User: A tryptophan on one of its helices marks the site on this target, a TonB family protein from Hymenobacter. The binder is a nanobody, and both chains are numbered sequentially, without an antibody numbering scheme.

Target sequence: MKHCSGCRYPVYKDGGVEGMLWAIGKNVRFPEHLQKDGKVFVQFTINEQGQVRNAVVKQGFRPDADSAAVRAVRLLGEFTPALDAQGRPIAVRQTVPVTFSLQ

Starting nanobody: QVQLVESGGGLVQAGGSLRLSCAASGRTFGDVVMGWFRQAPGKERESVAAISLSGSWTHYADSVKGRFTISRDNSKNTVYLQMNSLKPEDTAVYYCAALGRKQQQQGEYTIYWGQGTQVTVSS

The predicted pose of the binder on its target:
């Protein structure tokens, strides 16, 4: 989100960034037989109603981890939507990394 | 790099108590959220409890509400899980987890996992 007087970033309703990241971790399925660390970058849209849409892999790691990461993002609850400088709801795109670690 | 070290697991009778500790070391600890997951044999890993850096947001699984209490001491980079009124169903490996930034890069967060500590509750 760019710097803008009067603009508002989207905020996850259940705990903000902290709640969002925990919700992703709660729903992600840990892949079997992980042999190295990896990340999946999931891109998604938060629409004008605060709903998650169009979750896709922007940068993958391996197919099962990719699927688990996208599914976890699709299970997110609602955000307060982003607002432009005139206070109108706007759709915005987010990217989150989902990390898979051997430990 | 963040390292998480759990302690406090063990064997306890039903109705008993245990306190788990998770000490974090490395750069990004204290920025976001720490908490606990658990995994029982044959089950998927599930969230148990989480707490934000400020302590203003907490989360508990329904199955542990009223029995478990999460807290943190940011001066020690440590999170605690007080587990009271333990049941055999609480038997699992408990994993500390931390969510934070690895570096000062916008929009990038990393989850870190501990190695796990066994909690066994006998009937």

How do they meet?

Expert: Every structure and outcome here is a model's prediction, with no experiment behind it. That tryptophan, the target's W22, is surrounded by the binder's V33, F37, A50, W57, H59, A97 and L99, and hydrogen-bonds to its S47. Each variant is built on the best design so far, the incumbent, and compared with it.

User: What happens with V33I and G35A in CDR1?

Expert: The variant scores below the incumbent. The binder's V33 lies against the target's E18 and W22, and G35 grazes W22. Both replacements add bulk and may crowd that ring, but the new complex is too uncertain to show it.

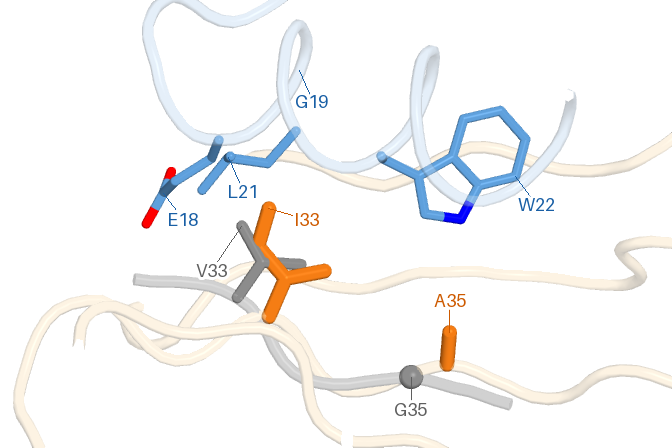
V33I and G35A near the target's E18 and W22, with old side chains gray, new ones orange and target residues blue. The close-ups each come from a single predicted structure, whose polar contacts are dashed; the text goes by what most predictions agree on, which may be fewer bonds.

User: And F29D, also in CDR1?

Expert: It scores about level, so the incumbent stays. Neither side chain keeps contact with the target, though the binder's W57 loses its hydrogen bond to the target's D14.

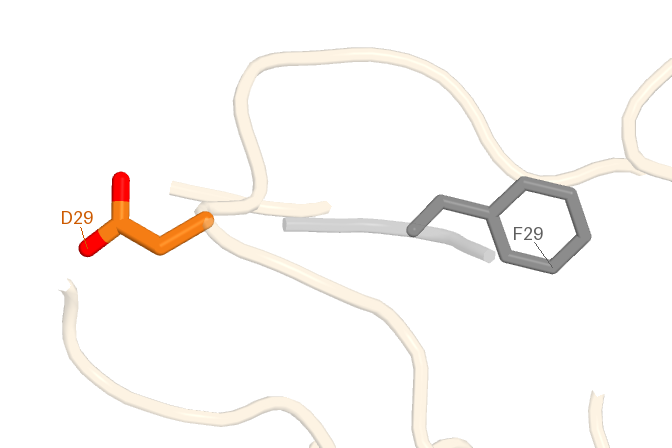
F29D, with the old binder overlaid on the new pose and no target residue nearby.

User: What about L99T in CDR3?

Expert: Again there is little difference, and leucine stays. It touches the target's L21 and W22, while the shorter threonine reaches only L21. A new hydrogen bond from the binder's T110 to the target's T99 may compensate.

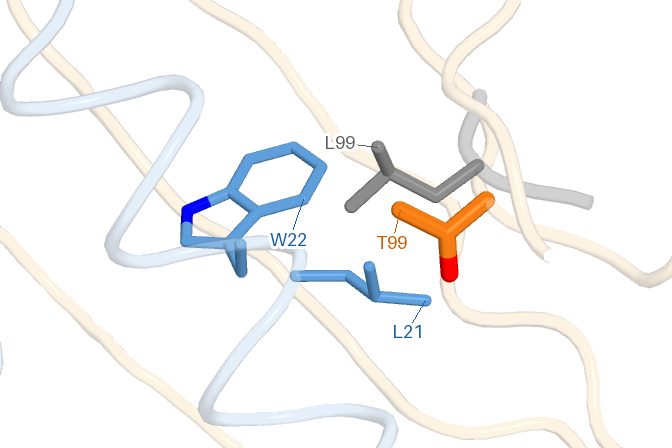
L99T beside the target's L21 and W22.

User: How does A50K in CDR2 fare?

Expert: It scores below the incumbent. Alanine's methyl group rests against the target's W22, and with lysine no reliable placement emerges. A long, charged side chain probably suits this nonpolar spot poorly.

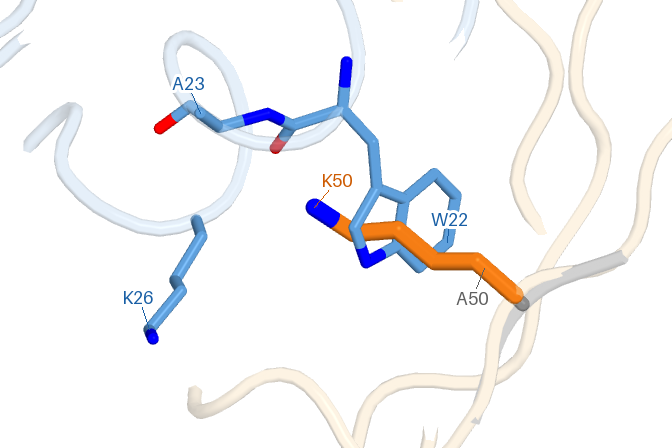
A50K overlaid on the earlier pose, near the target's W22, A23 and K26.

User: Suppose A50E is combined with V32Y?

Expert: That pair also comes in below. The originals touch the target's W22 and E18 respectively, but the variant's docking is unresolved, and either replacement could be responsible.

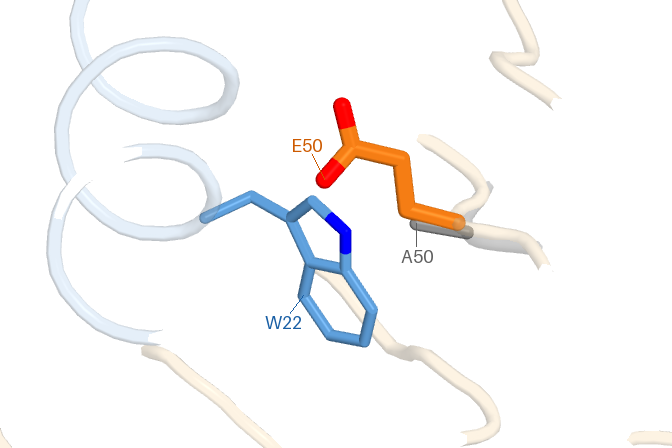
A50E overlaid on the earlier pose, beside the target's W22.

User: And V32Y with A50K?

Expert: This scores below the incumbent too, again without a dependable pose. Since A50K loses alone, we learn only that tyrosine near the target's E18 does not rescue it.

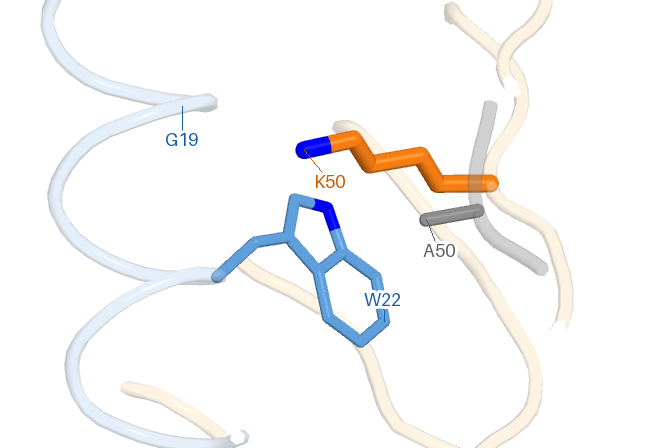
A50K near the target's G19 and W22.

User: What do S52Y and G107S do?

Expert: Together they score below the incumbent. The binder's S52 sits against the target's E18, and G107 skims its T95 and P97. Tyrosine may be too large for serine's place, but the new arrangement is uncertain and the effects are inseparable.

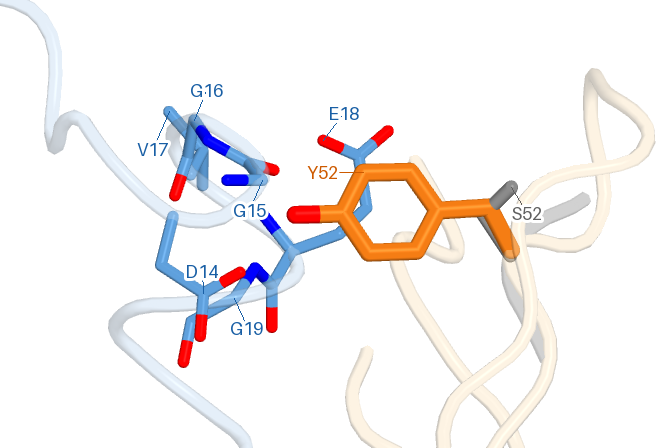
S52Y overlaid on the earlier pose, along the target's D14 through G19.

User: How about G35I with E108A?

Expert: The incumbent scores above this variant, which has no trustworthy pose. Alanine cannot keep the salt bridge from the binder's E108 to the target's K39, and isoleucine adds bulk beside the target's W22. Either could hurt.

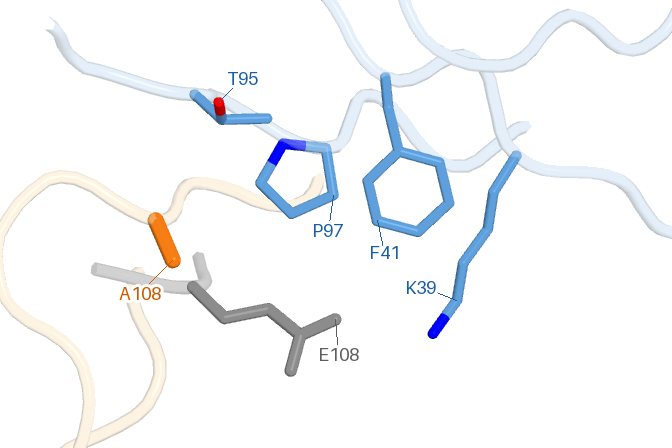
E108A near the target's K39, F41, T95 and P97.

User: What comes of W57V in CDR2?

Expert: It lands below the incumbent. The binder's tryptophan covers the target's G15, G19 and W22 and hydrogen-bonds to D14. The valine complex is poorly defined, but valine has neither a hydrogen-bonding side chain nor a broad ring to cover exposed glycines, which plausibly explains the loss.

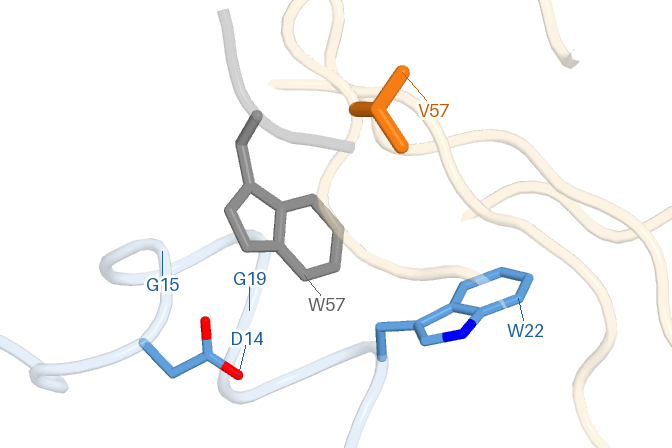
W57V overlaid on the earlier pose, near the target's D14, G15, G19 and W22.

User: And L99I with R101E in CDR3?

Expert: This variant scores above the incumbent and succeeds it, carrying both replacements forward. Isoleucine keeps leucine's contacts with the target's L21 and W22, while position 101 makes no lasting contact before or after. The contacts do not explain the gain.

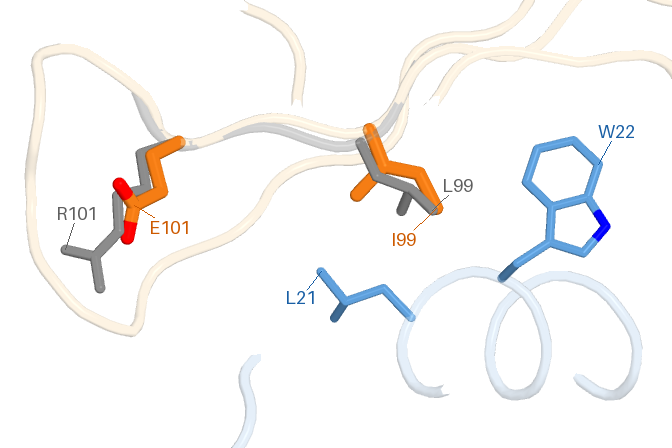
L99I and R101E, with the target's L21 and W22.

User: What about W57Y with A97M?

Expert: They score below the new incumbent. Tyrosine still covers the target's G15, E18 and G19, but loses the W22 contact and the D14 hydrogen bond. Methionine keeps alanine's contact with the target's W22 and adds G25. The tyrosine's losses echo W57V, though A97M may contribute.

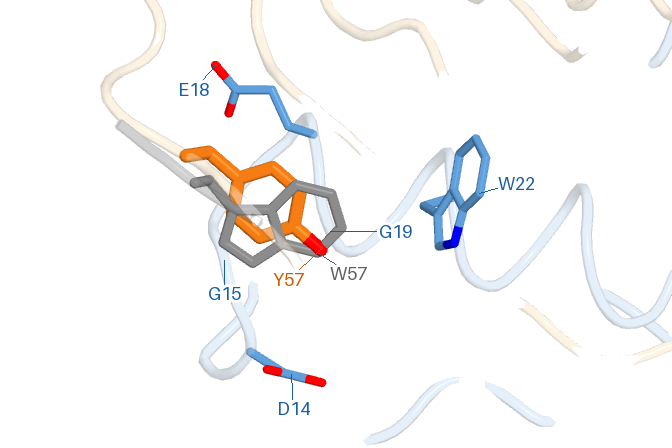
W57Y near the target's D14, G15, E18, G19 and W22.

User: How does G107Q in CDR3 compare?

Expert: It roughly ties and is not kept. Glutamine, like glycine, only brushes the target's P97, so the added side chain seems to find little to do.

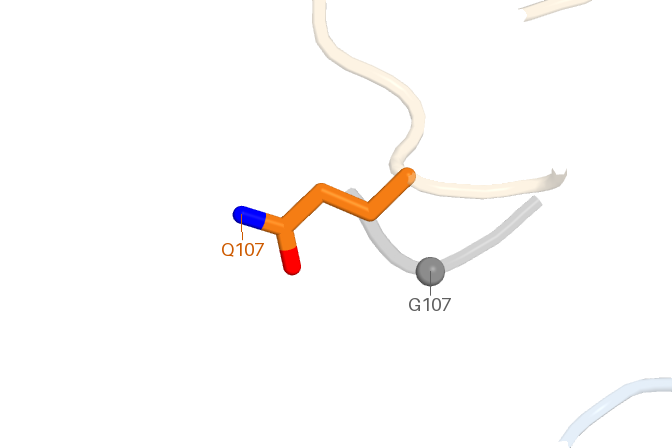
G107Q, with the old binder overlaid on the new pose and no target residue close enough to draw.

User: And A50S with Y109F?

Expert: That scores far below the incumbent. The binder's A50 touches the target's W22, and Y109 leans on its V17 and L21. One replacement adds a hydroxyl and the other removes one, leaving no credible pose. Polarity beside W22 may be unwelcome, as with lysine and glutamate, but Y109F could equally matter.

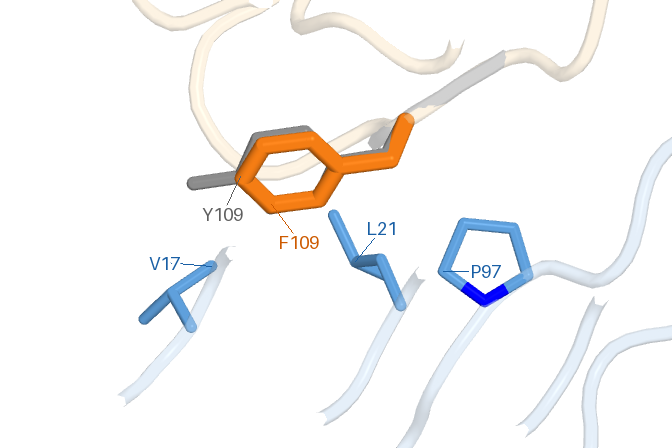
Y109F near the target's V17, L21 and P97.

User: What does V32T do?

Expert: It falls below the incumbent. Valine sits against the target's E18, whereas the similarly shaped but polar threonine hardly reaches it. The binder's S52 also loses that contact, and its D31 comes near E18, pairing like charges. Nonpolar contact seems preferable here.

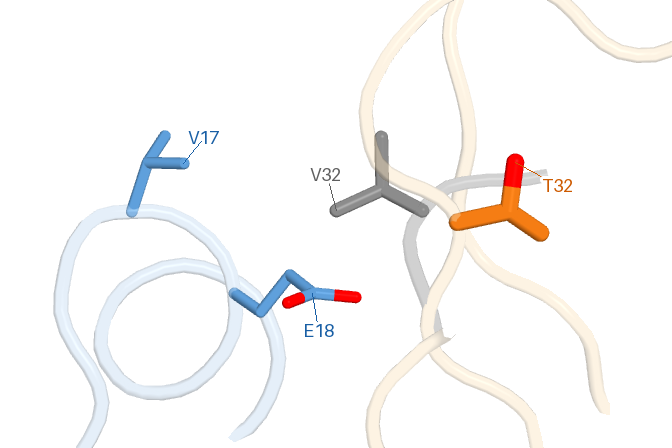
V32T beside the target's V17 and E18.

User: How do S52K and T110M fare?

Expert: The pair scores below the incumbent. Lysine keeps serine's contact with the target's E18 and adds a salt bridge, while methionine gives up threonine's contact with the target's T99. A new salt bridge does not guarantee a better design, although either replacement might carry the cost.

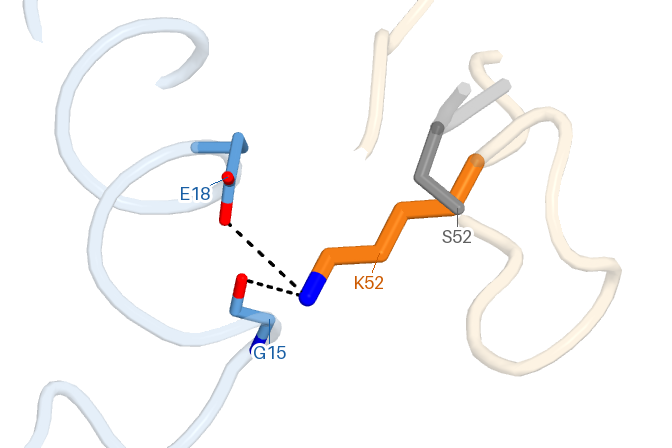
S52K near the target's G15 and E18.

User: What about I111M in CDR3?

Expert: It scores above the incumbent and takes its place. Isoleucine only grazes the target's G25 and T99. Methionine settles against its W22 and G25, and its backbone hydrogen-bonds to the target's Q103. The binder's K102 also gains a salt bridge to the target's D37, and E108 nestles against the target's K39. A longer, flexible side chain probably reaches the helix more easily and helps seat the loop.

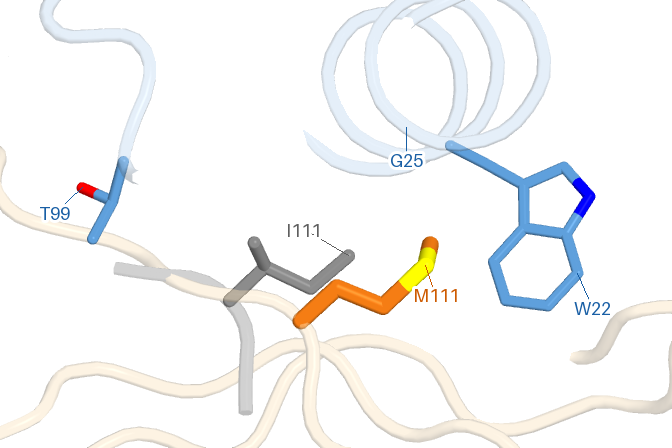
I111M with the target's W22, G25 and T99.

User: And V33G?

Expert: This one drops far below the incumbent. Valine touches the target's E18 and W22, and glycine holds neither, presumably leaving a gap. With the earlier V33I pair, that suggests valine is about the size that fits.

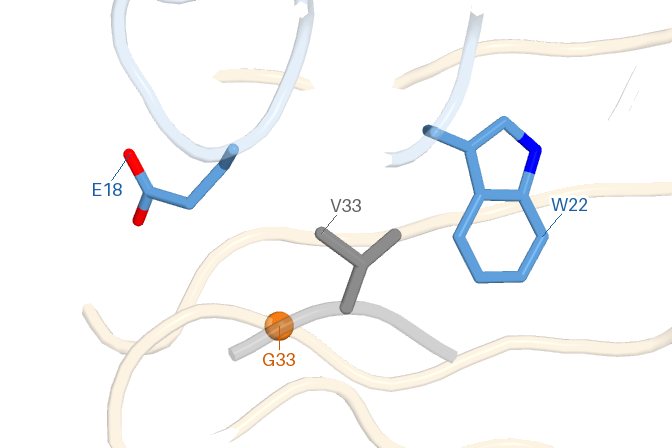
V33G near the target's E18 and W22.

User: What happens with S52T and E108D?

Expert: The variant scores above the incumbent, and both replacements are kept. Threonine still touches the target's E18, and the shorter aspartate retains the contact and salt bridge with its K39. The binder's T110 gains a hydrogen bond to the target's T99 backbone, and Y112 meets the target's Q103. Meanwhile, hydrogen bonds from the binder's Y109 and T110 to the target's T99 and S101 disappear, as does the contact between the binder's S47 and the target's K26. Neither replacement can be credited alone.

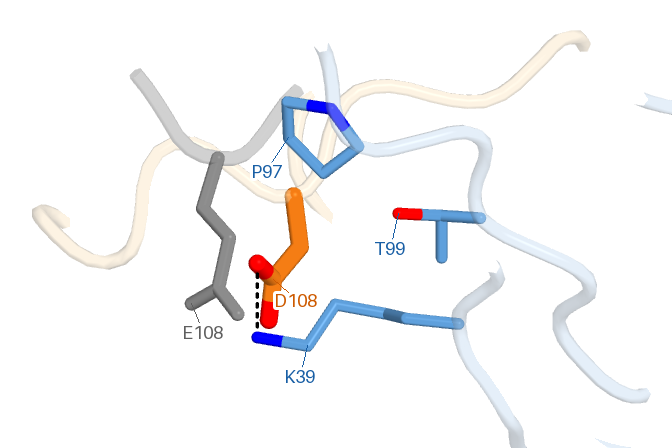
E108D near the target's K39, P97 and T99.

User: Which design is best overall?

Expert: That one, carrying S52T, L99I, R101E, E108D and I111M. It scores far above the start, and its predicted interface is moderately confident.

Final nanobody: QVQLVESGGGLVQAGGSLRLSCAASGRTFGDVVMGWFRQAPGKERESVAAITLSGSWTHYADSVKGRFTISRDNSKNTVYLQMNSLKPEDTAVYYCAAIGEKQQQQGDYTMYWGQGTQVTVSS

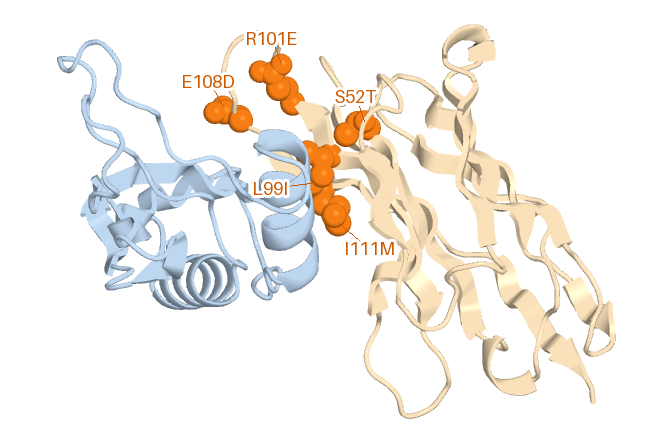
The final complex, with the target pale blue, the binder pale orange and the changed side chains as orange spheres.

User: So what does this target want from a binder?

Expert: The predictions favor a close, largely nonpolar enclosure for the target's W22. On the binder, that means valine at 33, alanine at 50, tryptophan at 57 and methionine at 111, supported by F37, A97 and I99. W57 also hydrogen-bonds to the target's D14, and I99 and Y109 cover the target's L21.

Beside the target's E18, they favor compact binder residues, V32 and T52. Farther out, the best design pairs its D108 with the target's K39 and its K102 with the target's D37, though neither bridge is tested in isolation.

They disfavor stripping the binder's side chain at 33, shrinking W57, putting threonine at 32 or placing a long, charged residue at 50. Extra bulk at 35 or 52 looks risky too, but that evidence comes only from paired replacements.